Interviewer: The target is a cAMP-binding protein from Leptospira, possibly just one domain of it: MLLNIFEEIGDQEILSIFSKGKVEHYKKGEFLFHEGDSPTSLDLLTEGRVQIFKYDGNSNEITMNFFSPYSLIAELAIITGIPYPASGRFITDATVIRLPLSLLKSEIKNNIALNHLLVQSLFQKVQALNMTINRGLTMDSMQRVSHFLYHLPADCPPLNHGQIASMLILRAETFSRILRQLKDLQIIDSERGQIKILNKDGLKQFL

The starting design is a 72-residue minibinder: MFFFFFSKEQVKRLYKYIEKNLKLDEKSRKKISSLYEKIEKDPKKGILENLLFIEYFEWSFGNIKAVEVLRQ

The two are predicted to dock like this:
């Protein structure tokens, strides 16, 4: 039973589940939803990337997460009926298949595959969060920064220092000190707030 | 699934933080309270509620705040 819950659903099966959904195309910078919006659809990201974020005021965006294909986006909101607690914005051109709430309600009663997908998606997200929290409770600050930089995807959009410090559970001053240490070791360079990795293998000593 | 769910005490700490720091309309507040109450009543039967509640916290405050609240 537990093995069946953890078995991954393939891309073609996911697309079949969403066959009745509406395919929508978005440009970089467009919003899938804003914080406070009432959910109207279950959304599947099939191309591009979505940033989940909140504003802390006019000066900063606080990134909560990024999602890549194939991902269900914000199913917690559609399942609970609670307004979106954060905004979703595309950081690339993107494609989303949107299953309207009315159709979801009828499908969820009789579509076993849809129900399995929902459970799998939510479970995987909570597992990822649990791992992130455990890293934050057990890793020191240098380990957290080094781990982040070592695993940063090549296609990840540039993030400012405040965003990174927030994601890594670091005060800004602590993050700046660690960047200076890594720069002094010639592992990274920093120019106008952008981090360039000069020696990726050098990060391994701190992992 | 033993390491994928947050304990009753962890959920209680997160819920108290929500009550103090998030302004919700009445409908949303009732729904969040309902999730918490189901977890509080029987953690073993409230697995879905636990997952939904934790995701709601992450989307509302981020994983940094979750670590800060749970560290204490």
């Amino acid at each position: 039973m537990l093995l069946n819950i953890f078995e991954e659903i393939g891309d073609q099966e996911i697309l079949s589940i969403f066959s009745k959904g509406k395919v929508e195309h978005y440009k970089k910078g467009e919003f899938l939803f804003h914080e406070g919006d009432s959910p109207t659809s279950l959304d599947l990201l099939t191309e591009g990337r979505v940033q989940i974020f909140k504003y802390d005021g006019n000066s900063n965006e606080i990134t909560m997460n990024f999602f890549s294909p194939y991902s269900l986006i914000a199913e917690l909101a559609i399942i609970t009926g609670i307004p979106y607690p954060a905004s979703g914005r595309f950081i690339t051109d993107a494609t989303v298949i949107r299953l309207p709430l009315s159709l979801l309600k009828s499908e969820i009663k009789n579509n076993i595959a849809l129900n399995h997908l929902l459970v799998q998606s939510l479970f995987q997200k909570v597992q990822a969060l649990n791992m992130t929290i455990n890293r934050g409770l057990t890793m020191d600050s240098m380990q957290r920064v080094s781990h982040f930089l070592y695993h940063l995807p090549a296609d990840c959009p540039p993030l400012n220092h405040g965003q990174i410090a927030s994601m890594l559970i670091l005060r800004a001053e602590t993050f700046s000190r660690i960047l200076r240490q890594l720069k002094d070791l010639q592992i990274i360079d920093s120019e106008r707030g952008q981090i360039k990795i000069l020696n990726k293998d050098g990060l391994k000593q701190f992992l | 699934m033993f390491f994928f769910f947050f304990s009753k005490e962890q959920v209680k700490r997160l819920y108290k933080y929500i009550e103090k720091n998030l302004k919700l309309d009445e409908k949303s507040r009732k729904k969040i309270s309902s999730l918490y109450e189901k977890i509080e009543k029987d953690p073993k039967k409230g697995i879905l509620e636990n997952l939904l509640f934790i995701e709601y916290f992450e989307w509302s405050f981020g994983n940094i705040k979750a670590v800060e609240v749970l560290r204490q």

Where do they meet?

Designer: The binder's third helix lies across a largely hydrophobic surface that includes the target's F33, L76, P85, L122 and V126. Its fourth helix reaches the target's I133 and I169. All structures and outcomes here are computed rather than measured, reflecting how a model rates each predicted interface. Each mutant is compared with the reference, the best design so far.

Interviewer: What happens with F6L and I64S?

Designer: The mutant ranks far worse. In the reference, loop residue F6 touches the target's N130 and I133, while fourth-helix I64 meets its M167 and I169. Both substitutions shrink hydrophobic side chains, which may cost packing, but the mutant has no reliable placement to inspect.

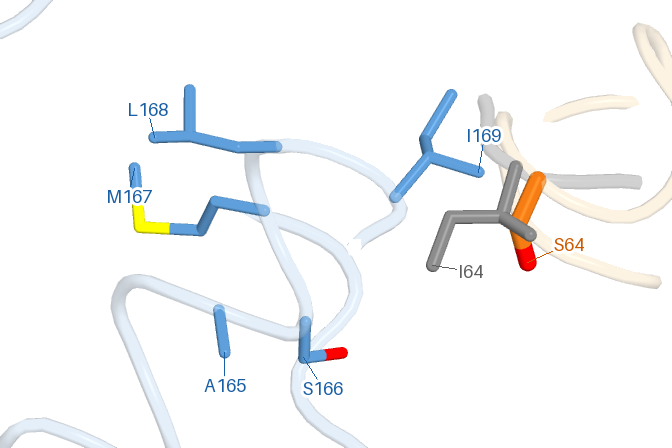
I64S near the target's M167 and I169, with the old side chain gray, the new one orange and target residues blue. The close-ups each come from a single predicted structure, whose polar contacts are dashed; only those that persist from model to model count as bonds in the text.

Interviewer: And F4D with W59M?

Designer: This is a better predicted binder and becomes the reference. In the third helix, M59 keeps tryptophan's contacts with the target's F33, A74, L76 and P85, though not its I52 or F67. Flexible methionine may fit this hydrophobic pocket more easily. Loop residue D4 gives up the target's F123 and Q127, so either substitution could be responsible.

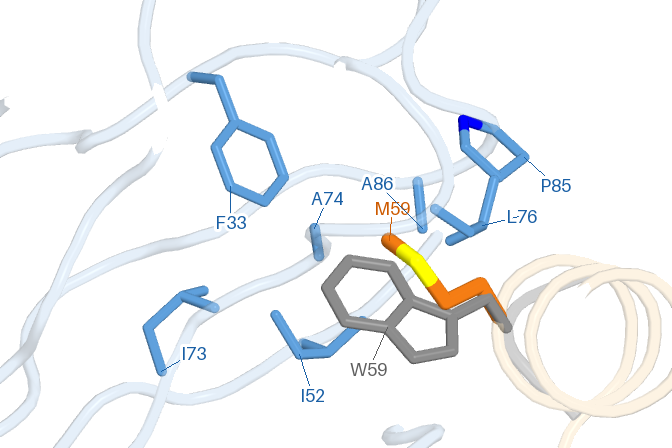
W59M among the target's F33, A74, L76 and P85.

Interviewer: How about M59D and R71Q?

Designer: They are predicted to weaken binding greatly, and the model cannot settle on a pose. Aspartate would bring a charge into methionine's nonpolar pocket, a likely penalty. The binder also gives up the terminal-helix arginine that hydrogen-bonds to the backbone of the target's G136.

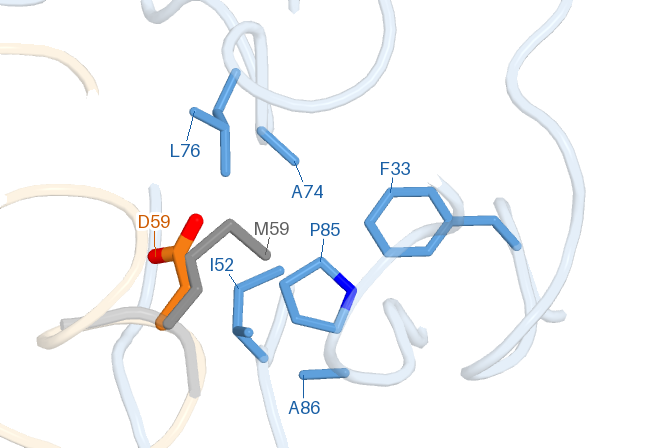
M59D beside the target's F33, L76 and P85.

Interviewer: What do F5L and L70E do?

Designer: They make a much poorer predicted binder, with no dependable pose. Loop residue F5 normally rests on the target's F123, and fourth-helix L70 on its I133. Losing an aromatic ring or placing charge against isoleucine could each hurt.

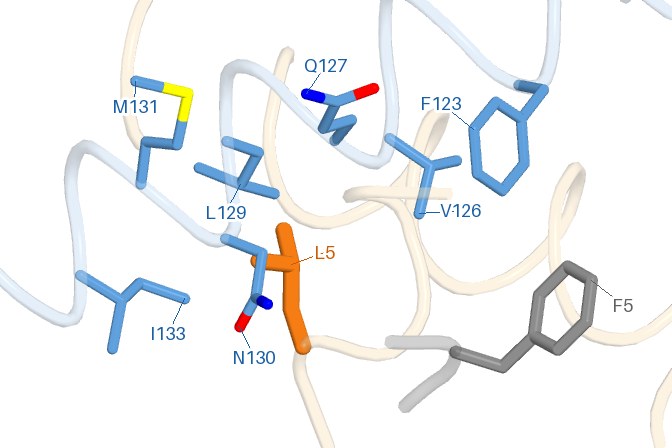
F5L near the target's F123 and V126, with the mutant laid onto the reference pose.

Interviewer: Where do E58Q and V67A land?

Designer: The mutant ranks better, so both are carried forward. Third-helix Q58 hydrogen-bonds to the backbone of the target's K125, whereas glutamate reached its N65 and L129. Glutamine's amide can donate a hydrogen bond, which a carboxylate cannot. Fourth-helix A67 keeps the target's I133 and trades G136 for T132, perhaps letting the helix sit closer. Their contributions cannot be separated.

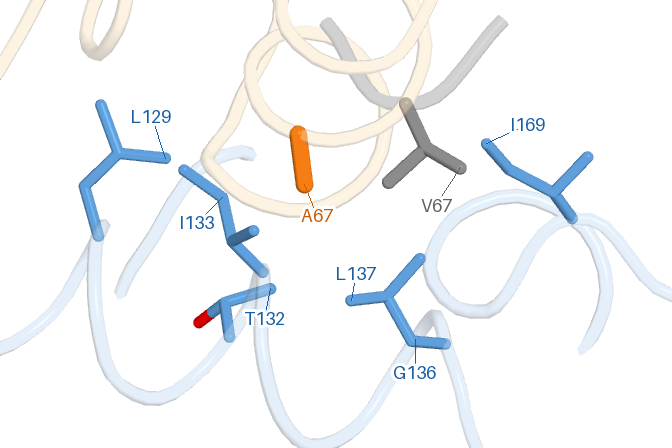
V67A by the target's T132, I133 and G136.

Interviewer: What about L52M and K65W?

Designer: Predicted binding weakens sharply, and no trustworthy pose emerges. Third-helix L52 nestles among the target's L76, I79, T80 and L122, where branched leucine may fit better than methionine. Fourth-helix K65 only grazes the target's I169, but tryptophan adds considerable bulk there.

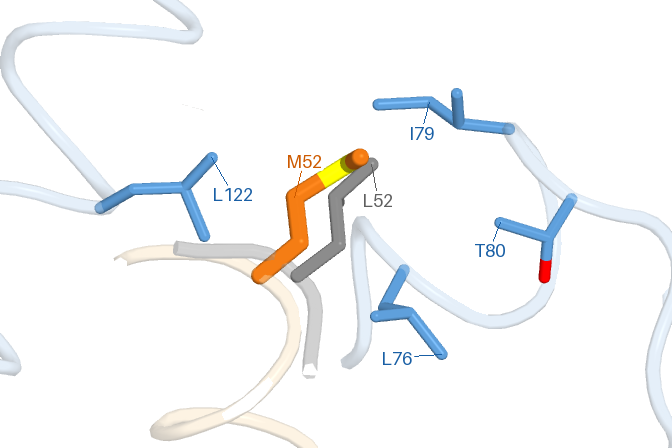
L52M among the target's L76, I79, T80 and L122.

Interviewer: Take L51E with E55Y.

Designer: That pair ranks far worse, leaving the binder's position uncertain. Both lie in the third helix. Glutamate at 51 would put charge against the target's L122 and V126. Tyrosine replaces E55, which hydrogen-bonds to the backbone of the target's E75 and L76 and forms a salt bridge with its K125.

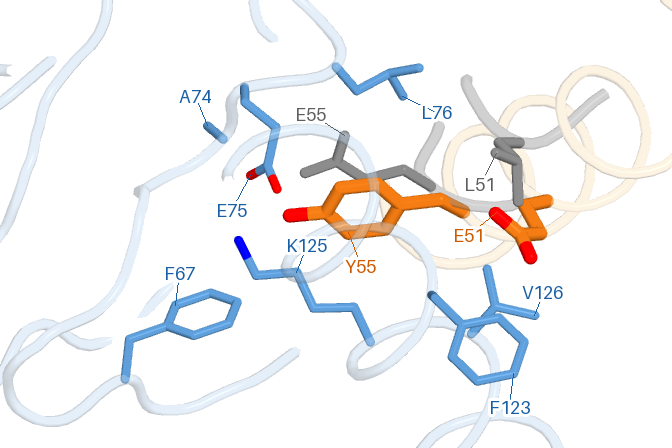
E55Y and L51E near the target's E75, L76, K125 and V126.

Interviewer: And E55I with N63R?

Designer: This is a far poorer predicted binder. I55 still touches the target's L76, L122 and K125, but the backbone hydrogen bonds and salt bridge vanish. Fourth-helix R63 keeps the target's L129 and T132 and adds a hydrogen bond to the latter. I infer that this cannot replace glutamate's polar anchoring.

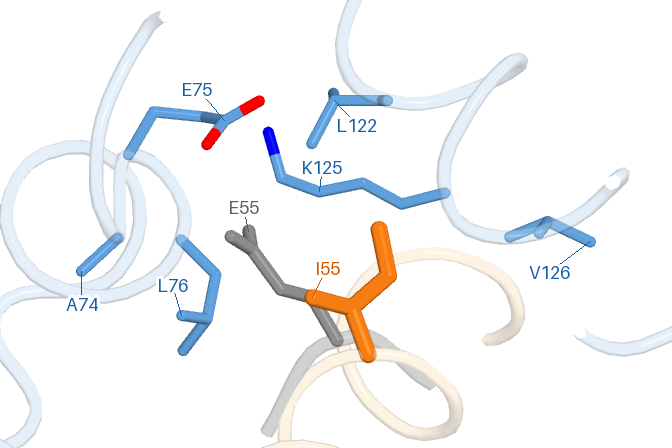
E55I beside the target's E75, L76 and K125.

Interviewer: How do M59K and S60V fare?

Designer: The mutant ranks much worse and has no convincing pose. Lysine resembles methionine in shape but would carry charge toward the target's F33, A74 and P85. With the aspartate result, that suggests the pocket dislikes either charge. Still, valine could matter, although neighbouring S60 hardly reaches the target.

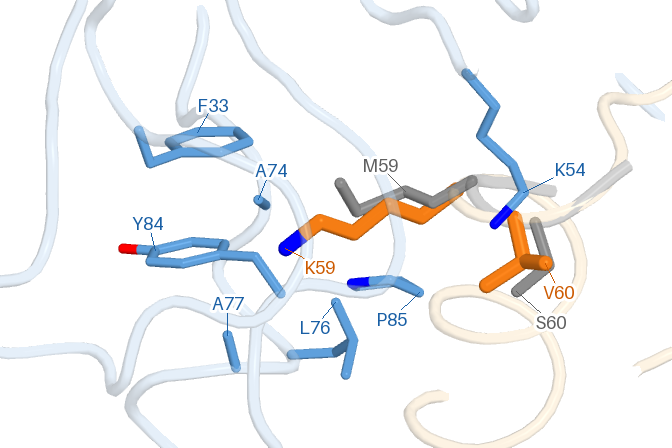
M59K and S60V near the target's F33, K54 and P85, with the mutant laid onto the reference pose.

Interviewer: What comes of L51F and L52N?

Designer: They are predicted to weaken binding substantially. F51 retains the target's L122 and V126, but N52 keeps only its I79, losing L76, T80 and L122. A polar amide probably suits that greasy patch poorly. The binder's E55 also loses a backbone hydrogen bond.

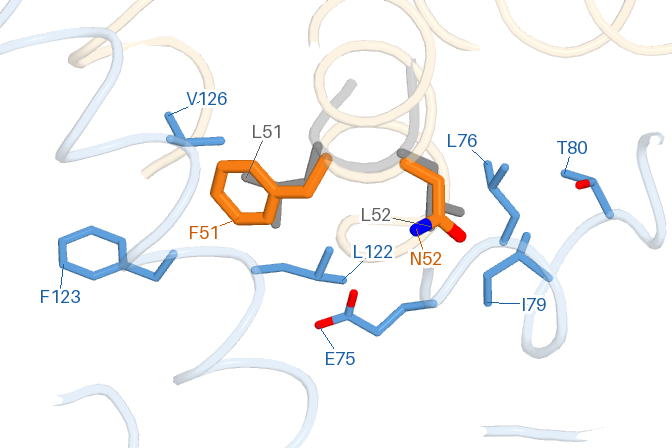
L52N and L51F by the target's L76, I79, L122 and V126.

Interviewer: And F6P with E55D?

Designer: The result ranks far worse. P6 abandons phenylalanine's contacts with the target's V126, L129 and I133. D55 keeps the negative charge but loses the hydrogen bonds and salt bridge, while remaining near the target's like-charged E75. Aspartate seems too short to reach its partners.

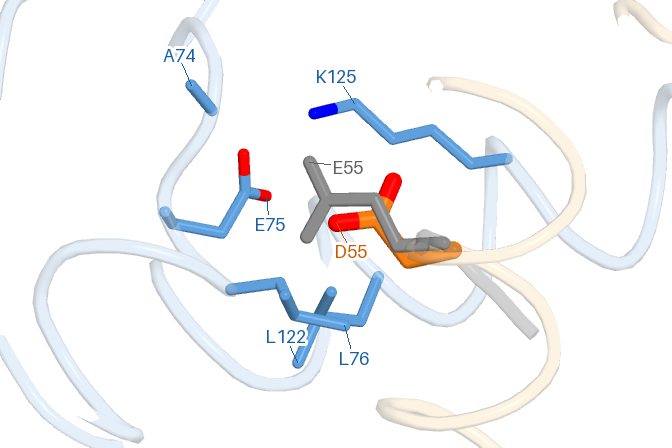
E55D near the target's E75, L76 and K125.

Interviewer: What about L51F with F61L?

Designer: It is a poorer predicted binder. F51 adds the target's F123 to its contacts, while third-helix position 61 only brushes the target's M64 with either side chain. Other contacts shift around the second helix, but none clearly explains the decline.

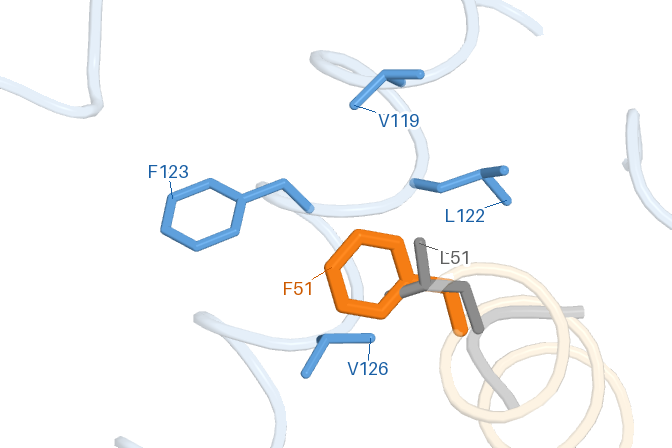
L51F against the target's L122, F123 and V126.

Interviewer: How does F2N with F5Y compare?

Designer: That pair is predicted to strengthen binding and becomes the reference. Position 2 has no lasting target contact either way, and Y5 loses the target's F123 and only skims its V126. Elsewhere, the binder's K27 gains a hydrogen bond to the backbone of the target's G81. A more polar terminal loop may help, but its own contacts do not explain the gain.

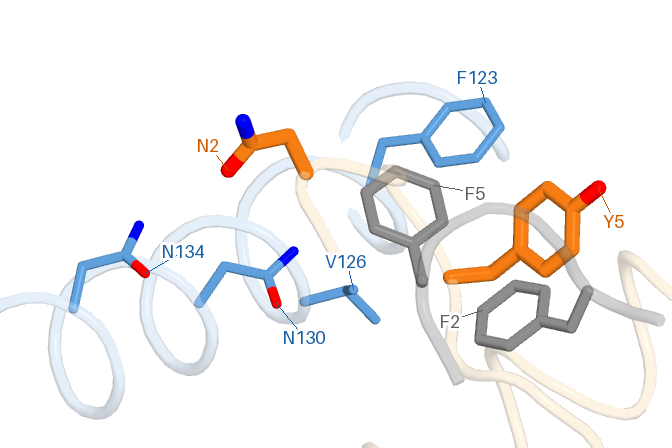
F5Y and F2N with the target's F123, V126 and N130.

Interviewer: What happens with L52M and S60I?

Designer: The mutant ranks far worse. M52 keeps leucine's partners and adds the target's T80, while I60 now presses against the target's K54 and P85. The binder's Q58 and A67 each lose a contact, so the added bulk might disturb how the helices sit.

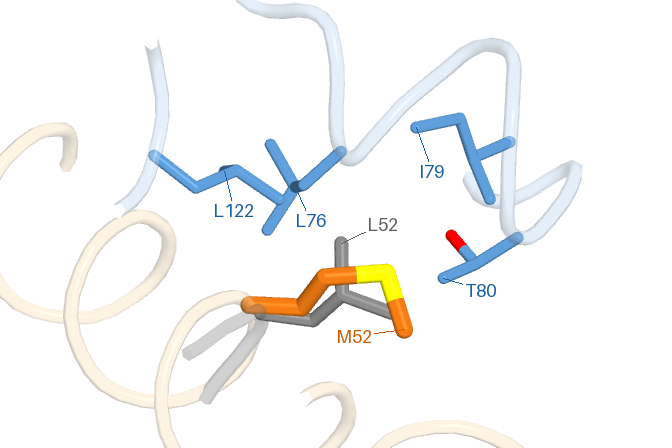
L52M beside the target's L76, I79, T80 and L122.

Interviewer: And L52M with N63D?

Designer: This one is a poorer predicted binder. M52 touches the same residues as leucine, D63 loses the target's T132, and the binder's E55 loses packing against the target's E75, L76 and K125. Every mutant containing L52M has fallen back, which casts suspicion on methionine without isolating it.

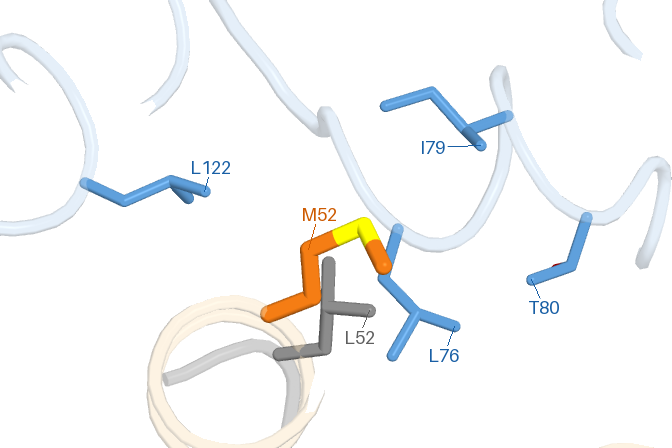
L52M with the target's L76, I79 and L122.

Interviewer: What do E55L and F61Y give?

Designer: Predicted binding is much weaker. Y61, like phenylalanine, scarcely meets the target's M64. L55 makes hydrophobic contacts, including the target's V126, but cannot hydrogen-bond to the backbone of its E75 and L76. As with isoleucine, packing seems an inadequate replacement.

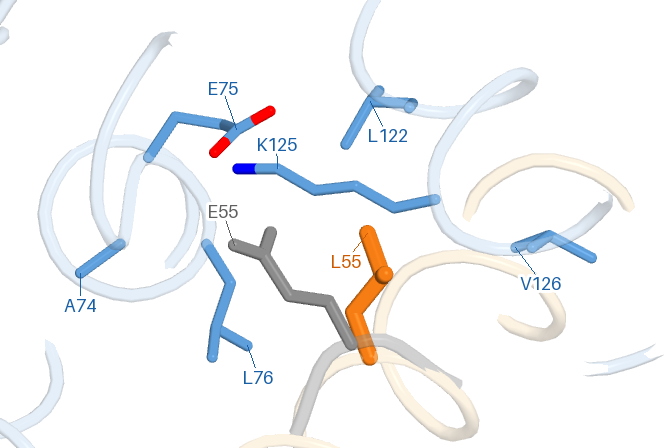
E55L among the target's E75, L76, K125 and V126.

Interviewer: How about E55D and I64V?

Designer: The mutant ranks far worse. D55 again misses the backbone hydrogen bonds while staying close to the target's E75. V64 keeps the target's I169 and swaps its L168 for S166. The recurring loss at position 55 is the likelier cause.

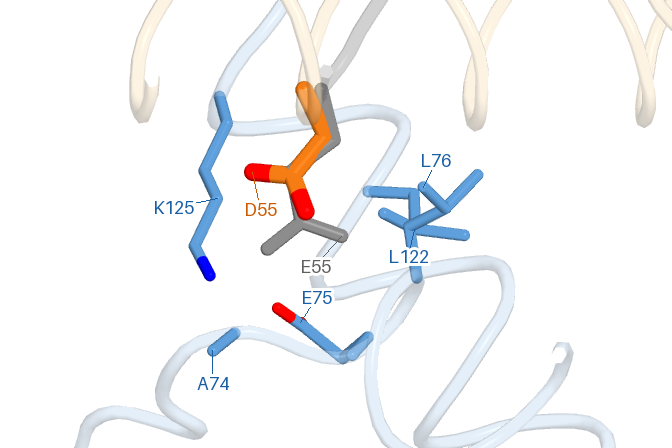
E55D beside the target's A74, E75 and L76.

Interviewer: Which design comes out best?

Designer: The one carrying F2N, F4D, F5Y, E58Q, W59M and V67A, which ranks far better than the start and has a confidently modelled interface: MNFDYFSKEQVKRLYKYIEKNLKLDEKSRKKISSLYEKIEKDPKKGILENLLFIEYFQMSFGNIKAAEVLRQ

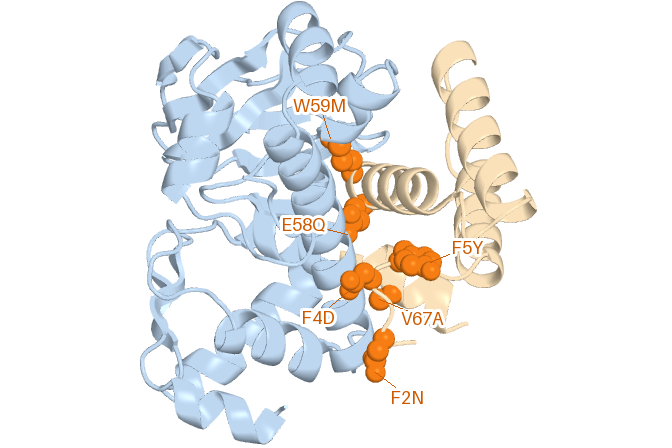
The final complex, with the target pale blue, the binder pale orange and side chains that differ from the start as orange spheres.

Interviewer: So what does this target want from a binder?

Designer: Substitutions come in pairs, so individual preferences are inferred. The predictions favor glutamate at binder position 55, long enough to hydrogen-bond to the backbone of the target's E75 and L76. Around it, they favor leucines at 51 and 52 against the target's L76, I79, L122 and V126, and uncharged, flexible methionine at 59 by its F33, A74 and P85.

The best design also has F6 and I64 covering hydrophobic patches, Q58 bonding to the target's K125 backbone, and small A67 against its T132 and I133. Binder positions 2, 4 and 5 tolerate more polar residues. The predictions argue against shortening E55 or making it hydrophobic, placing charge at 51 or 59, and replacing L52 with methionine or asparagine.